# Mutating a minibinder against an anti-sigma factor antagonist

The binder covers a largely helical surface of an anti-sigma factor antagonist from a Nitrospinota bacterium, where a hydrophobic patch is bordered by polar and positively charged side chains. All structures and binding effects described here come from computation rather than measurement.

Target sequence: MKCETRKVGNVTIFGIVGDVVFSHLNEIRETIKKEMAEATTNKFLLDLTKVGMIDSAGVGFIVSVYKTVLSNKGSFALINPNEAVESVLQTVGLTRLFKVFESEDEAIKAI

Starting binder sequence: SKLLKAMAKAQEKINKKAHTREEAQRISRKTTEEYIEEGEDDDDDDDIYLFQYLFQLILRKFNN

Folding the sequences together gives this model.
């Protein structure tokens, strides 16, 4: 699993590749924490297009990122979660907590 | 103890007040919102533990 960070204007986008599950979280967590700490902007997107599966630990990770963004008065949204990812969010009752967009372009315009 | 407070609150409310899965999911979301509003913790693992707990709590009660 890996994270591909990119910038479009004043928006930082974390592209996750692979499954967001408990055994993989250490690799992503350190990268994203570093990038958020070094960012000069407060607009962040988590691109889930290449994520196949998430577990409940992965949901906790997403909430942790969201908390950090909110504590700096920033904006956060998800891009393109698949049905499996949405199902896990639904199970814990978080379907409406995050803004969700189907494409990067839509997310950038809204955030 | 922010984690333990959130877990205990969710357990009590879901076990005693949630009669459907949708009600439990609404309680879980409210617990999450309150947990977030109480501020950032330095311990990143607590968020993971909370949502593992919430997931299991709801599944144990309603996923049969």
């Amino acid at each position: 699993m890996k994270c591909e960070t990119r910038k479009v204007g004043n928006v930082t986008i974390f592209g996750i590749v692979g499954d967001v599950v408990f055994s993989h979280l250490n690799e992503i967590r350190e990268t994203i924490k570093k990038e958020m700490a070094e960012a000069t902007t407060n607009k962040f997107l988590l691109d889930l297009t290449k994520v196949g599966m998430i577990d409940s630990a992965g949901v906790g990770f997403i909430v942790s990122v969201y908390k950090t963004v909110l504590s700096n008065k920033g904006s956060f949204a998800l891009i393109n979660p698949n049905e499996a990812v949405e199902s896990v969010l639904q199970t814990v009752g978080l379907t409406r907590l995050f803004k969700v967009f189907e494409s990067e372009d839509e997310a950038i315009k809204a955030i | 103890s922010k984690l333990l407070k959130a877990m205990a609150k969710a357990q009590e409310k879901i076990n005693k007040k949630a009669h459907t899965r949708e009600e439990a999911q609404r309680i879980s979301r409210k617990t999450t919102e309150e947990y977030i509003e109480e501020g950032e913790d330095d311990d990143d693992d607590d968020d993971i533990y909370l949502f593992q707990y919430l997931f299991q709590l709801i599944l144990r009660k309603f996923n049969n």

The 64-residue binder meets this surface mainly through its second and third helices. Each round tests a mutation in the parent sequence, meaning the best design so far.

## Round 1: Q52S

Q52S shortens Gln52, which lies in the binder's third helix against the target's Ser56 and Ala57. Provided this mutation is present, the binder's hold on the target is predicted to loosen, and the parent sequence stays. Serine forms a hydrogen bond to Ser56 but no longer reaches Ala57. The new bond apparently does not repay the lost packing.

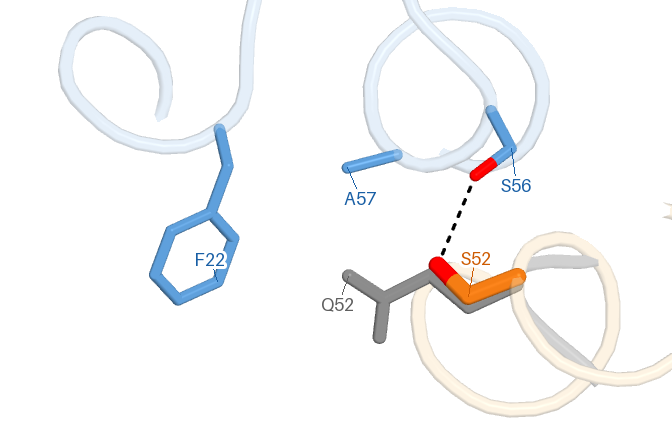
Q52S beside the target's Phe22, Ser56 and Ala57, with the old side chain gray, the new one orange and target residues blue. The close-ups each come from a single predicted structure, whose polar contacts are dashed; only those that persist from model to model count as bonds in the text.

## Round 2: S28A

S28A removes the hydroxyl of Ser28, in the second helix, which hydrogen-bonds to the backbone of the target's Val92. Under this variant, interaction with the target is predicted to be disfavoured, so it is discarded. Alanine only grazes Val92, although the binder's Gln25 gains packing against the target's Gln90. The missing hydrogen bond is the likely cost.

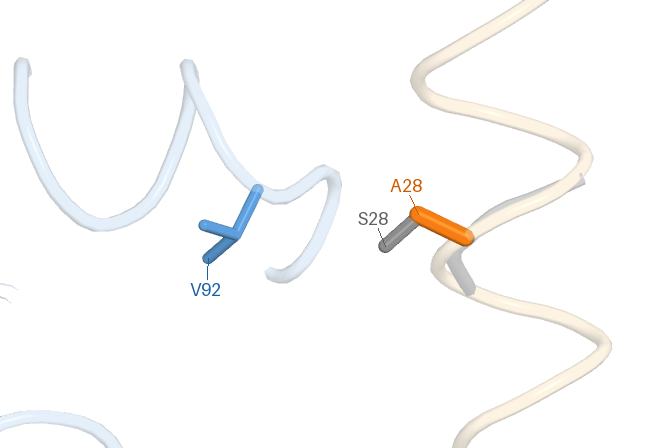
S28A beside the target's Val92.

## Round 3: K13L

K13L replaces Lys13, a first-helix residue with no lasting target contact. It yields a binder predicted to grip the target more firmly, and this becomes the parent sequence. Leucine makes no lasting contact either, so the interface does not explain the gain. It may stabilise the binder's own fold.

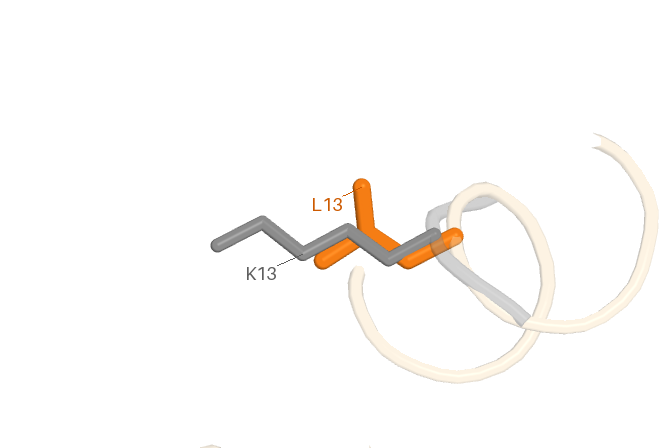
K13L, with no target residue near enough to be drawn.

## Round 4: F55Y

F55Y adds a hydroxyl to Phe55, whose ring extends from the third helix to the target's Ser56, Thr91 and Val92. With tyrosine present, the predicted hold is about the same, and phenylalanine stays. Tyrosine meets the same residues, suggesting that the shared ring does the work.

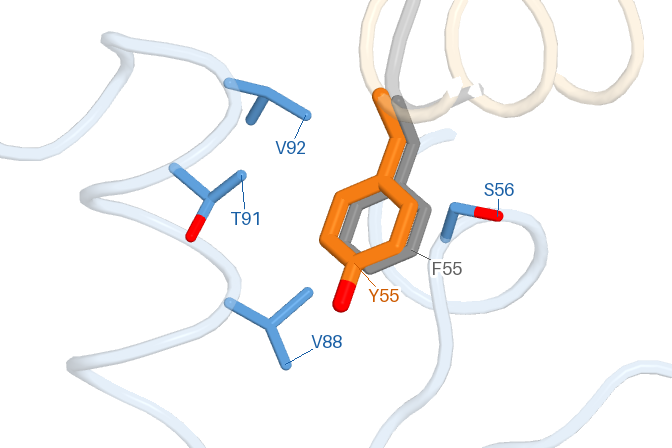
F55Y among the target's Ser56, Val88, Thr91 and Val92.

## Round 5: F51V

F51V shrinks Phe51, a third-helix residue resting on the target's Val59, Gly60, Val63 and Leu94. Under this variant, the modelled interaction is strongly favoured, and it becomes the parent sequence, retaining K13L.

Valine keeps those partners while its neighbours shift. The binder's Gln25 gains a hydrogen bond to the target's Gln90, Thr32 reaches Val63 as Ile36 leaves it, and Ile48 exchanges the target's Phe22 and Leu25 for Gly60. A compact side chain probably lets the helices settle more snugly on the patch.

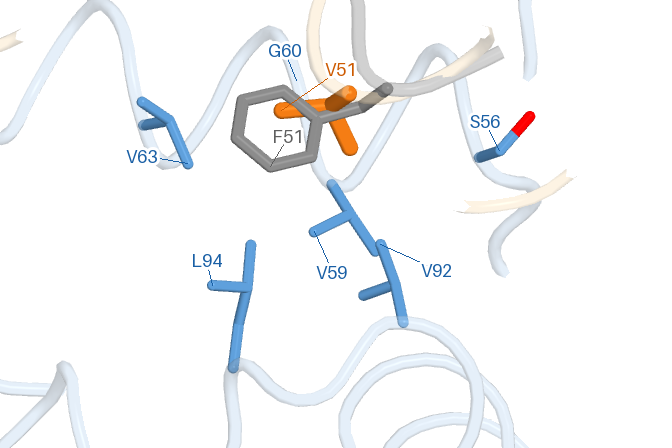
F51V among the target's Ser56, Val59, Gly60, Val63, Val92 and Leu94.

## Round 6: G39S

G39S adds a side chain at Gly39, a binder loop residue without sustained target contact. The resulting binder is predicted to grip about as firmly as the parent sequence, which stays. Serine touches the target's Lys67, and the binder's Ile36 regains Val63, but these additions seem to be worth little.

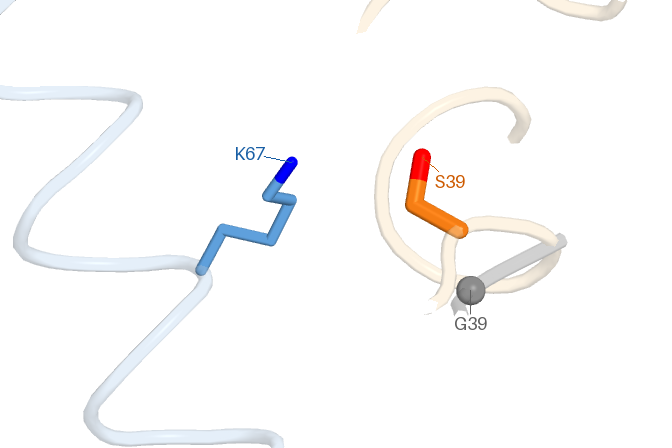
G39S beside the target's Lys67.

## Round 7: Q25K

Q25K alters Gln25, in the second helix, which hydrogen-bonds to both the backbone and side chain of the target's Gln90 and lies against Gly93. With lysine present, the hold is expected to loosen, and the mutation is dropped. Lysine retains the backbone bond and rests along Gln90, Thr91 and Gly93, but loses the side-chain bond. Glutamine's amide, able both to donate and to accept, is probably the better partner.

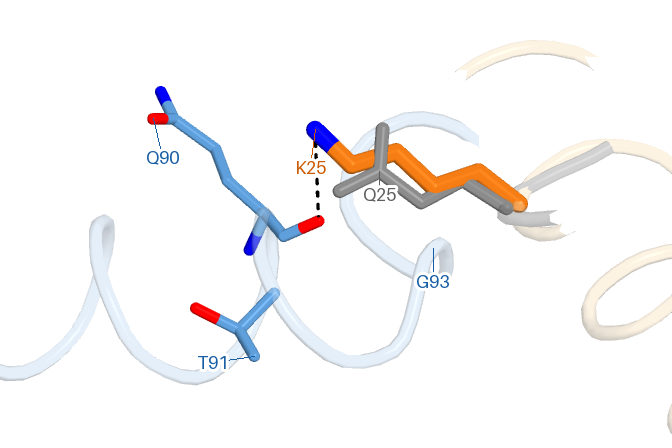
Q25K beside the target's Gln90, Thr91 and Gly93.

## Round 8: R21E

R21E reverses the charge of Arg21, a second-helix residue with no persistent target contact. Under this variant, binding is predicted to be disfavoured, and arginine stays. Glutamate merely brushes the target's Thr91. Elsewhere, the binder's Asp44 and Asp47 lose hydrogen bonds to the target's Ser64, and the binder's Arg29 approaches the like-charged target Arg96. The effect may therefore be indirect, through a shifted pose.

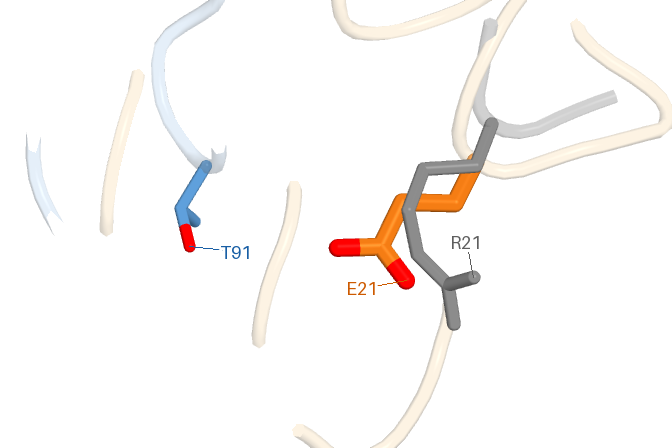
R21E near the target's Thr91.

## Round 9: D47A

D47A trims Asp47, in the third helix, which hydrogen-bonds to the target's Ser64 and forms a salt bridge with Lys67. It yields a binder with about the same predicted grip, and is not adopted. Alanine lies against Val63 and Ser64, while the binder's Ile36 gains the target's Val63 and Leu97. Either this packing compensates, or the polar bonds contribute little.

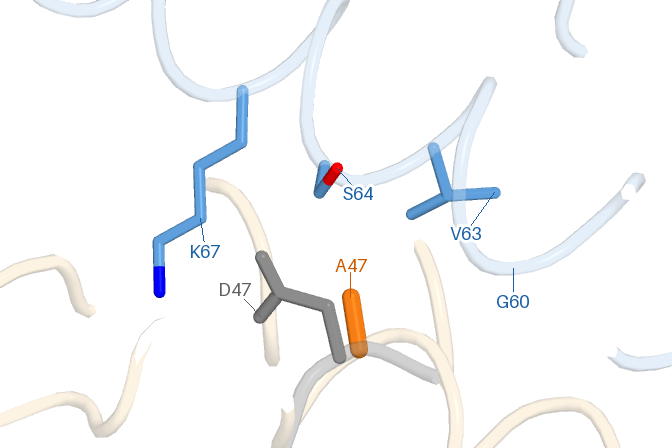
D47A among the target's Gly60, Val63, Ser64 and Lys67.

## Round 10: T32V

T32V swaps a hydroxyl for a methyl group at Thr32, which contacts the target's Val63 and Leu94 from the second helix. With valine present, the modelled hold is essentially unchanged, and threonine stays. The similarly shaped valine meets the same partners, so fit appears to matter more than polarity.

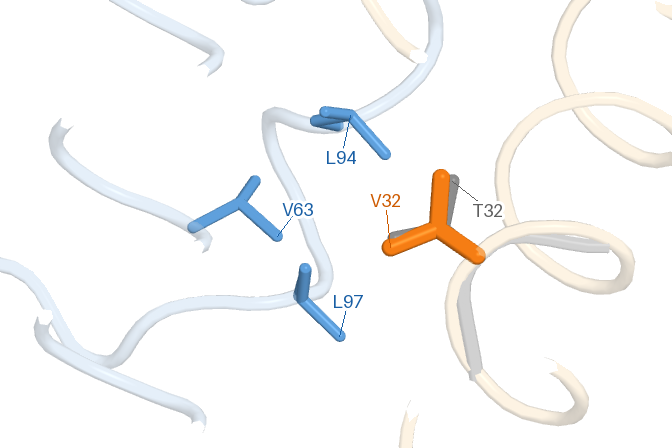
T32V beside the target's Val63, Leu94 and Leu97.

## Round 11: E12R

E12R reverses the charge of Glu12, a first-helix residue that does not regularly meet the target. Under this variant, the predicted interaction is largely unaffected, and the parent sequence stands. Arginine also stays clear of the target, which probably explains the indifference.

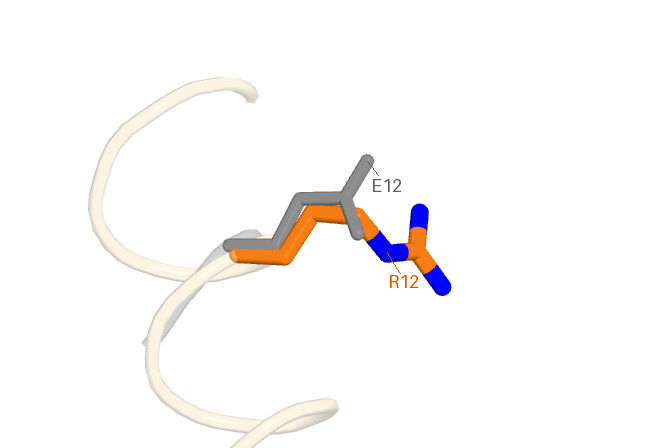
E12R, with no target residue within drawing range.

## Round 12: D47S

D47S places a small hydroxyl side chain at Asp47, the binder's partner for the target's Ser64 and Lys67. This binder is expected to grip about as firmly, and aspartate stays. Serine sits against Val63 and Ser64, while the binder's Tyr35 reaches Lys67 and Ile36 gains Val63 and Leu97. As with alanine, the salt bridge seems dispensable.

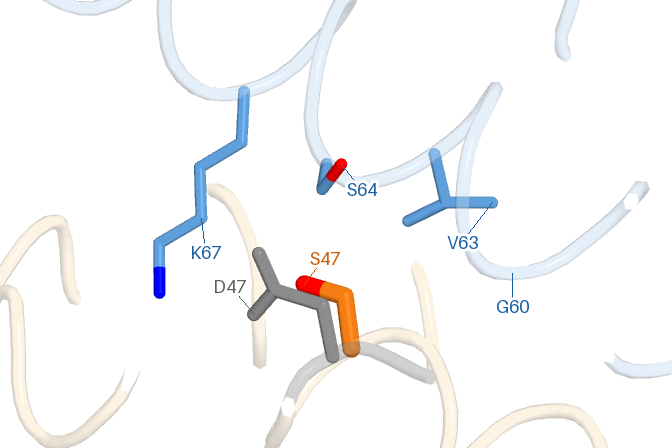
D47S among the target's Gly60, Val63, Ser64 and Lys67.

## Round 13: V51L

V51L lengthens the binder's Val51, which covers the target's Val59, Gly60, Val63 and Leu94. Provided leucine is present, the hold is predicted to loosen greatly, and the mutation is rejected. No reliable bound arrangement emerges, so its contacts cannot be read. Size alone is an incomplete explanation, since the larger phenylalanine did find a pose. The site plausibly prefers valine's compact shape, branched next to the backbone.

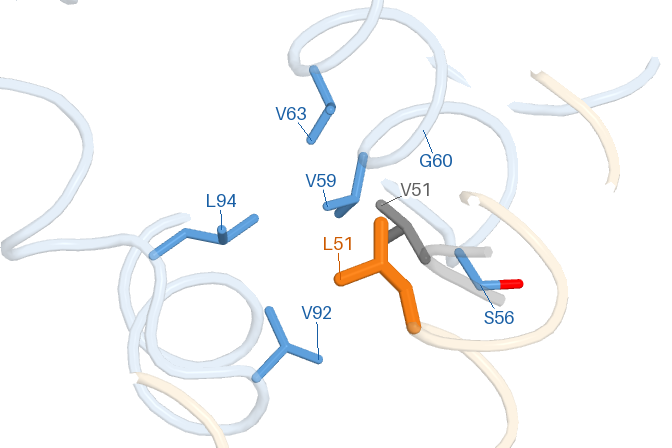
V51L among the target's Ser56, Val59, Gly60, Val63, Val92 and Leu94.

## Round 14: D47I

D47I puts a branched hydrocarbon in place of the binder's Asp47, which bonds to the target's Ser64 and Lys67. Under this variant, the computed interaction is about the same, and the parent sequence stays. Isoleucine contacts Val63 and Ser64, and the backbone of the binder's Gly39 hydrogen-bonds to Lys67. Position 47 appears to accept charged, polar and nonpolar residues alike.

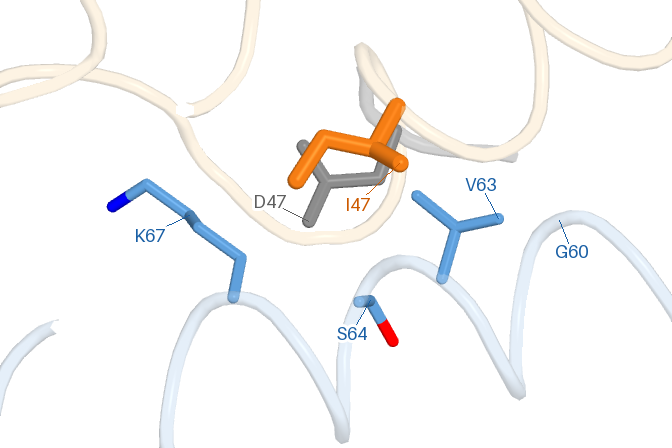
D47I among the target's Gly60, Val63, Ser64 and Lys67.

## Round 15: D42E

D42E lengthens Asp42, a binder loop residue in glancing contact with the target's Lys67. It yields a binder with much the same predicted grip, and is not kept. Glutamate finds no stable partner on the target, suggesting that the original contact was incidental.

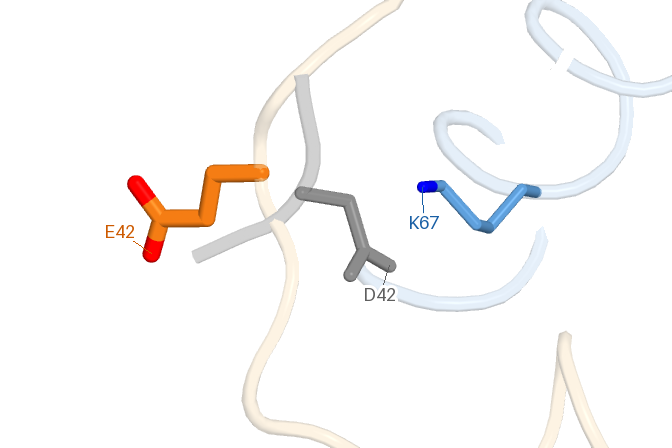
D42E near the target's Lys67.

## Round 16: F55I

F55I removes the ring of the binder's Phe55, which spans the target's Ser56, Thr91 and Val92. With isoleucine present, the hold is predicted to loosen, and phenylalanine stays. Isoleucine keeps Ser56 and Val92 but misses Thr91, and the binder's Val51 loses the target's Leu94. Since tyrosine is tolerated, the site probably needs the breadth of an aromatic ring.

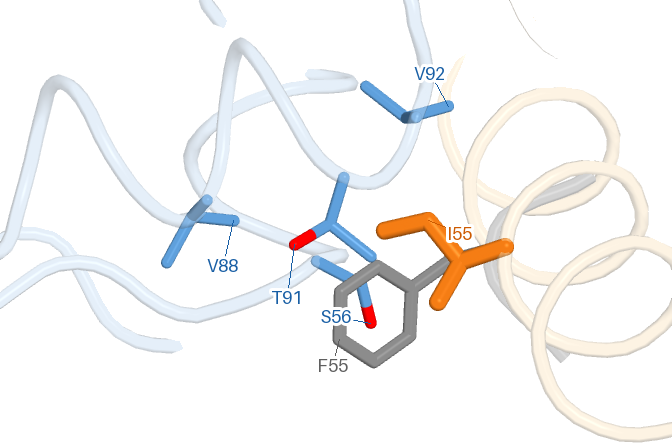
F55I among the target's Ser56, Val88, Thr91 and Val92.

## Round 17: D45V

D45V neutralises Asp45, in the third helix, which forms a salt bridge with the target's Arg29. Under this variant, binding is expected to be little affected, and the parent sequence stands. Valine only skims that arginine. Salt bridges open to water often contribute little, which may be the case here.

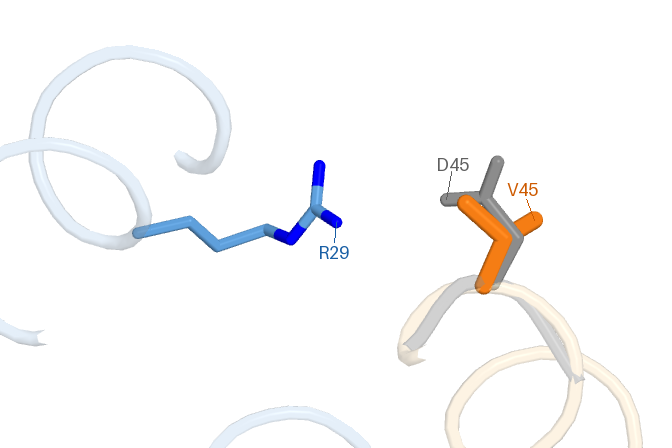
D45V near the target's Arg29.

## Round 18: I36Y

I36Y enlarges Ile36, in the second helix, which rests against the target's Tyr66 and Lys67. It yields a binder predicted to grip far less firmly, and is discarded. Tyrosine leaves Tyr66 and lies against Lys67 and Leu70. The binder's Gln25 loses its side-chain bond to the target's Gln90, and Asp44 and Asp47 lose their bonds to Ser64. These scattered losses suggest that the ring displaces the binder.

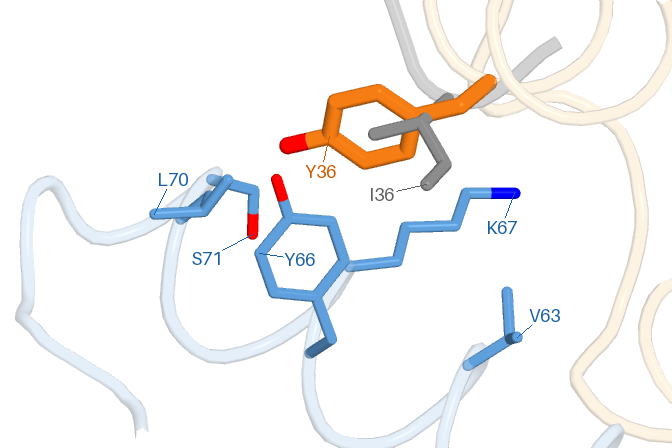
I36Y among the target's Val63, Tyr66, Lys67, Leu70 and Ser71.

## Round 19: T32W

T32W introduces a large ring system at the binder's Thr32, which sits against the target's Val63 and Leu94. Provided tryptophan is present, the modelled hold loosens sharply, and threonine stays. Tryptophan keeps both partners and hydrogen-bonds to the Val92 backbone. However, the binder's Gln25 loses Gly93 and its side-chain bond to Gln90, and Asp45 loses its salt bridge. As valine is tolerated, excess bulk is the likely cause.

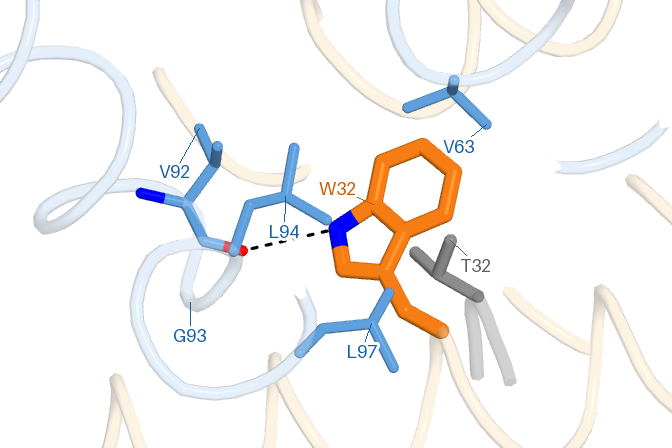
T32W among the target's Val63, Val92, Gly93, Leu94 and Leu97.

## The resulting design

The best design carries K13L and F51V. It is predicted to bind far better than the starting sequence, with a confidently modelled interface.

Final binder sequence: SKLLKAMAKAQELINKKAHTREEAQRISRKTTEEYIEEGEDDDDDDDIYLVQYLFQLILRKFNN

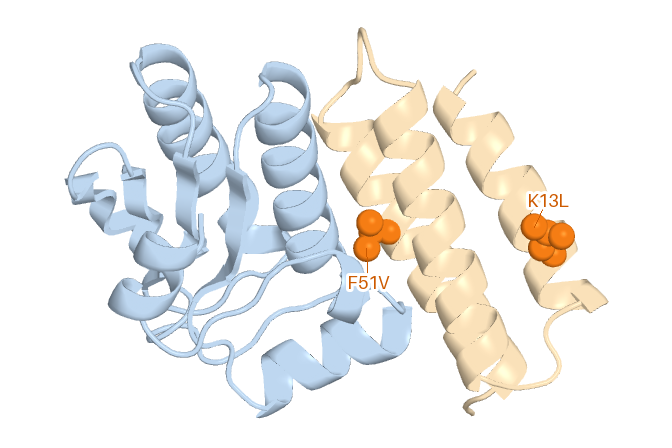
The final complex, with the target pale blue, the binder pale orange and the side chains that differ from the start as orange spheres.

## What this target wants from a binder

The predictions favour close-fitting side chains over the target's hydrophobic patch. Binder position 51 does best with valine against Val59, Gly60, Val63 and Leu94, and position 32 suits threonine or valine. Position 55 prefers an aromatic ring across Ser56, Thr91 and Val92, and position 36 prefers isoleucine to tyrosine beside Tyr66 and Lys67.

Among polar binder residues, the predictions favour Gln25 and Ser28 for hydrogen bonds to the target's Gln90 and Val92, and Gln52 for covering Ser56 and Ala57. The salt bridges from binder positions 45 and 47 each appear optional. Leu13 and Arg21 are preferred in the binder despite lacking lasting target contact.

The choices the predictions most disfavour are leucine or phenylalanine at binder position 51, tryptophan at 32 and tyrosine at 36. On this surface, added bulk seems to cost more in overall fit than it gains in local contact.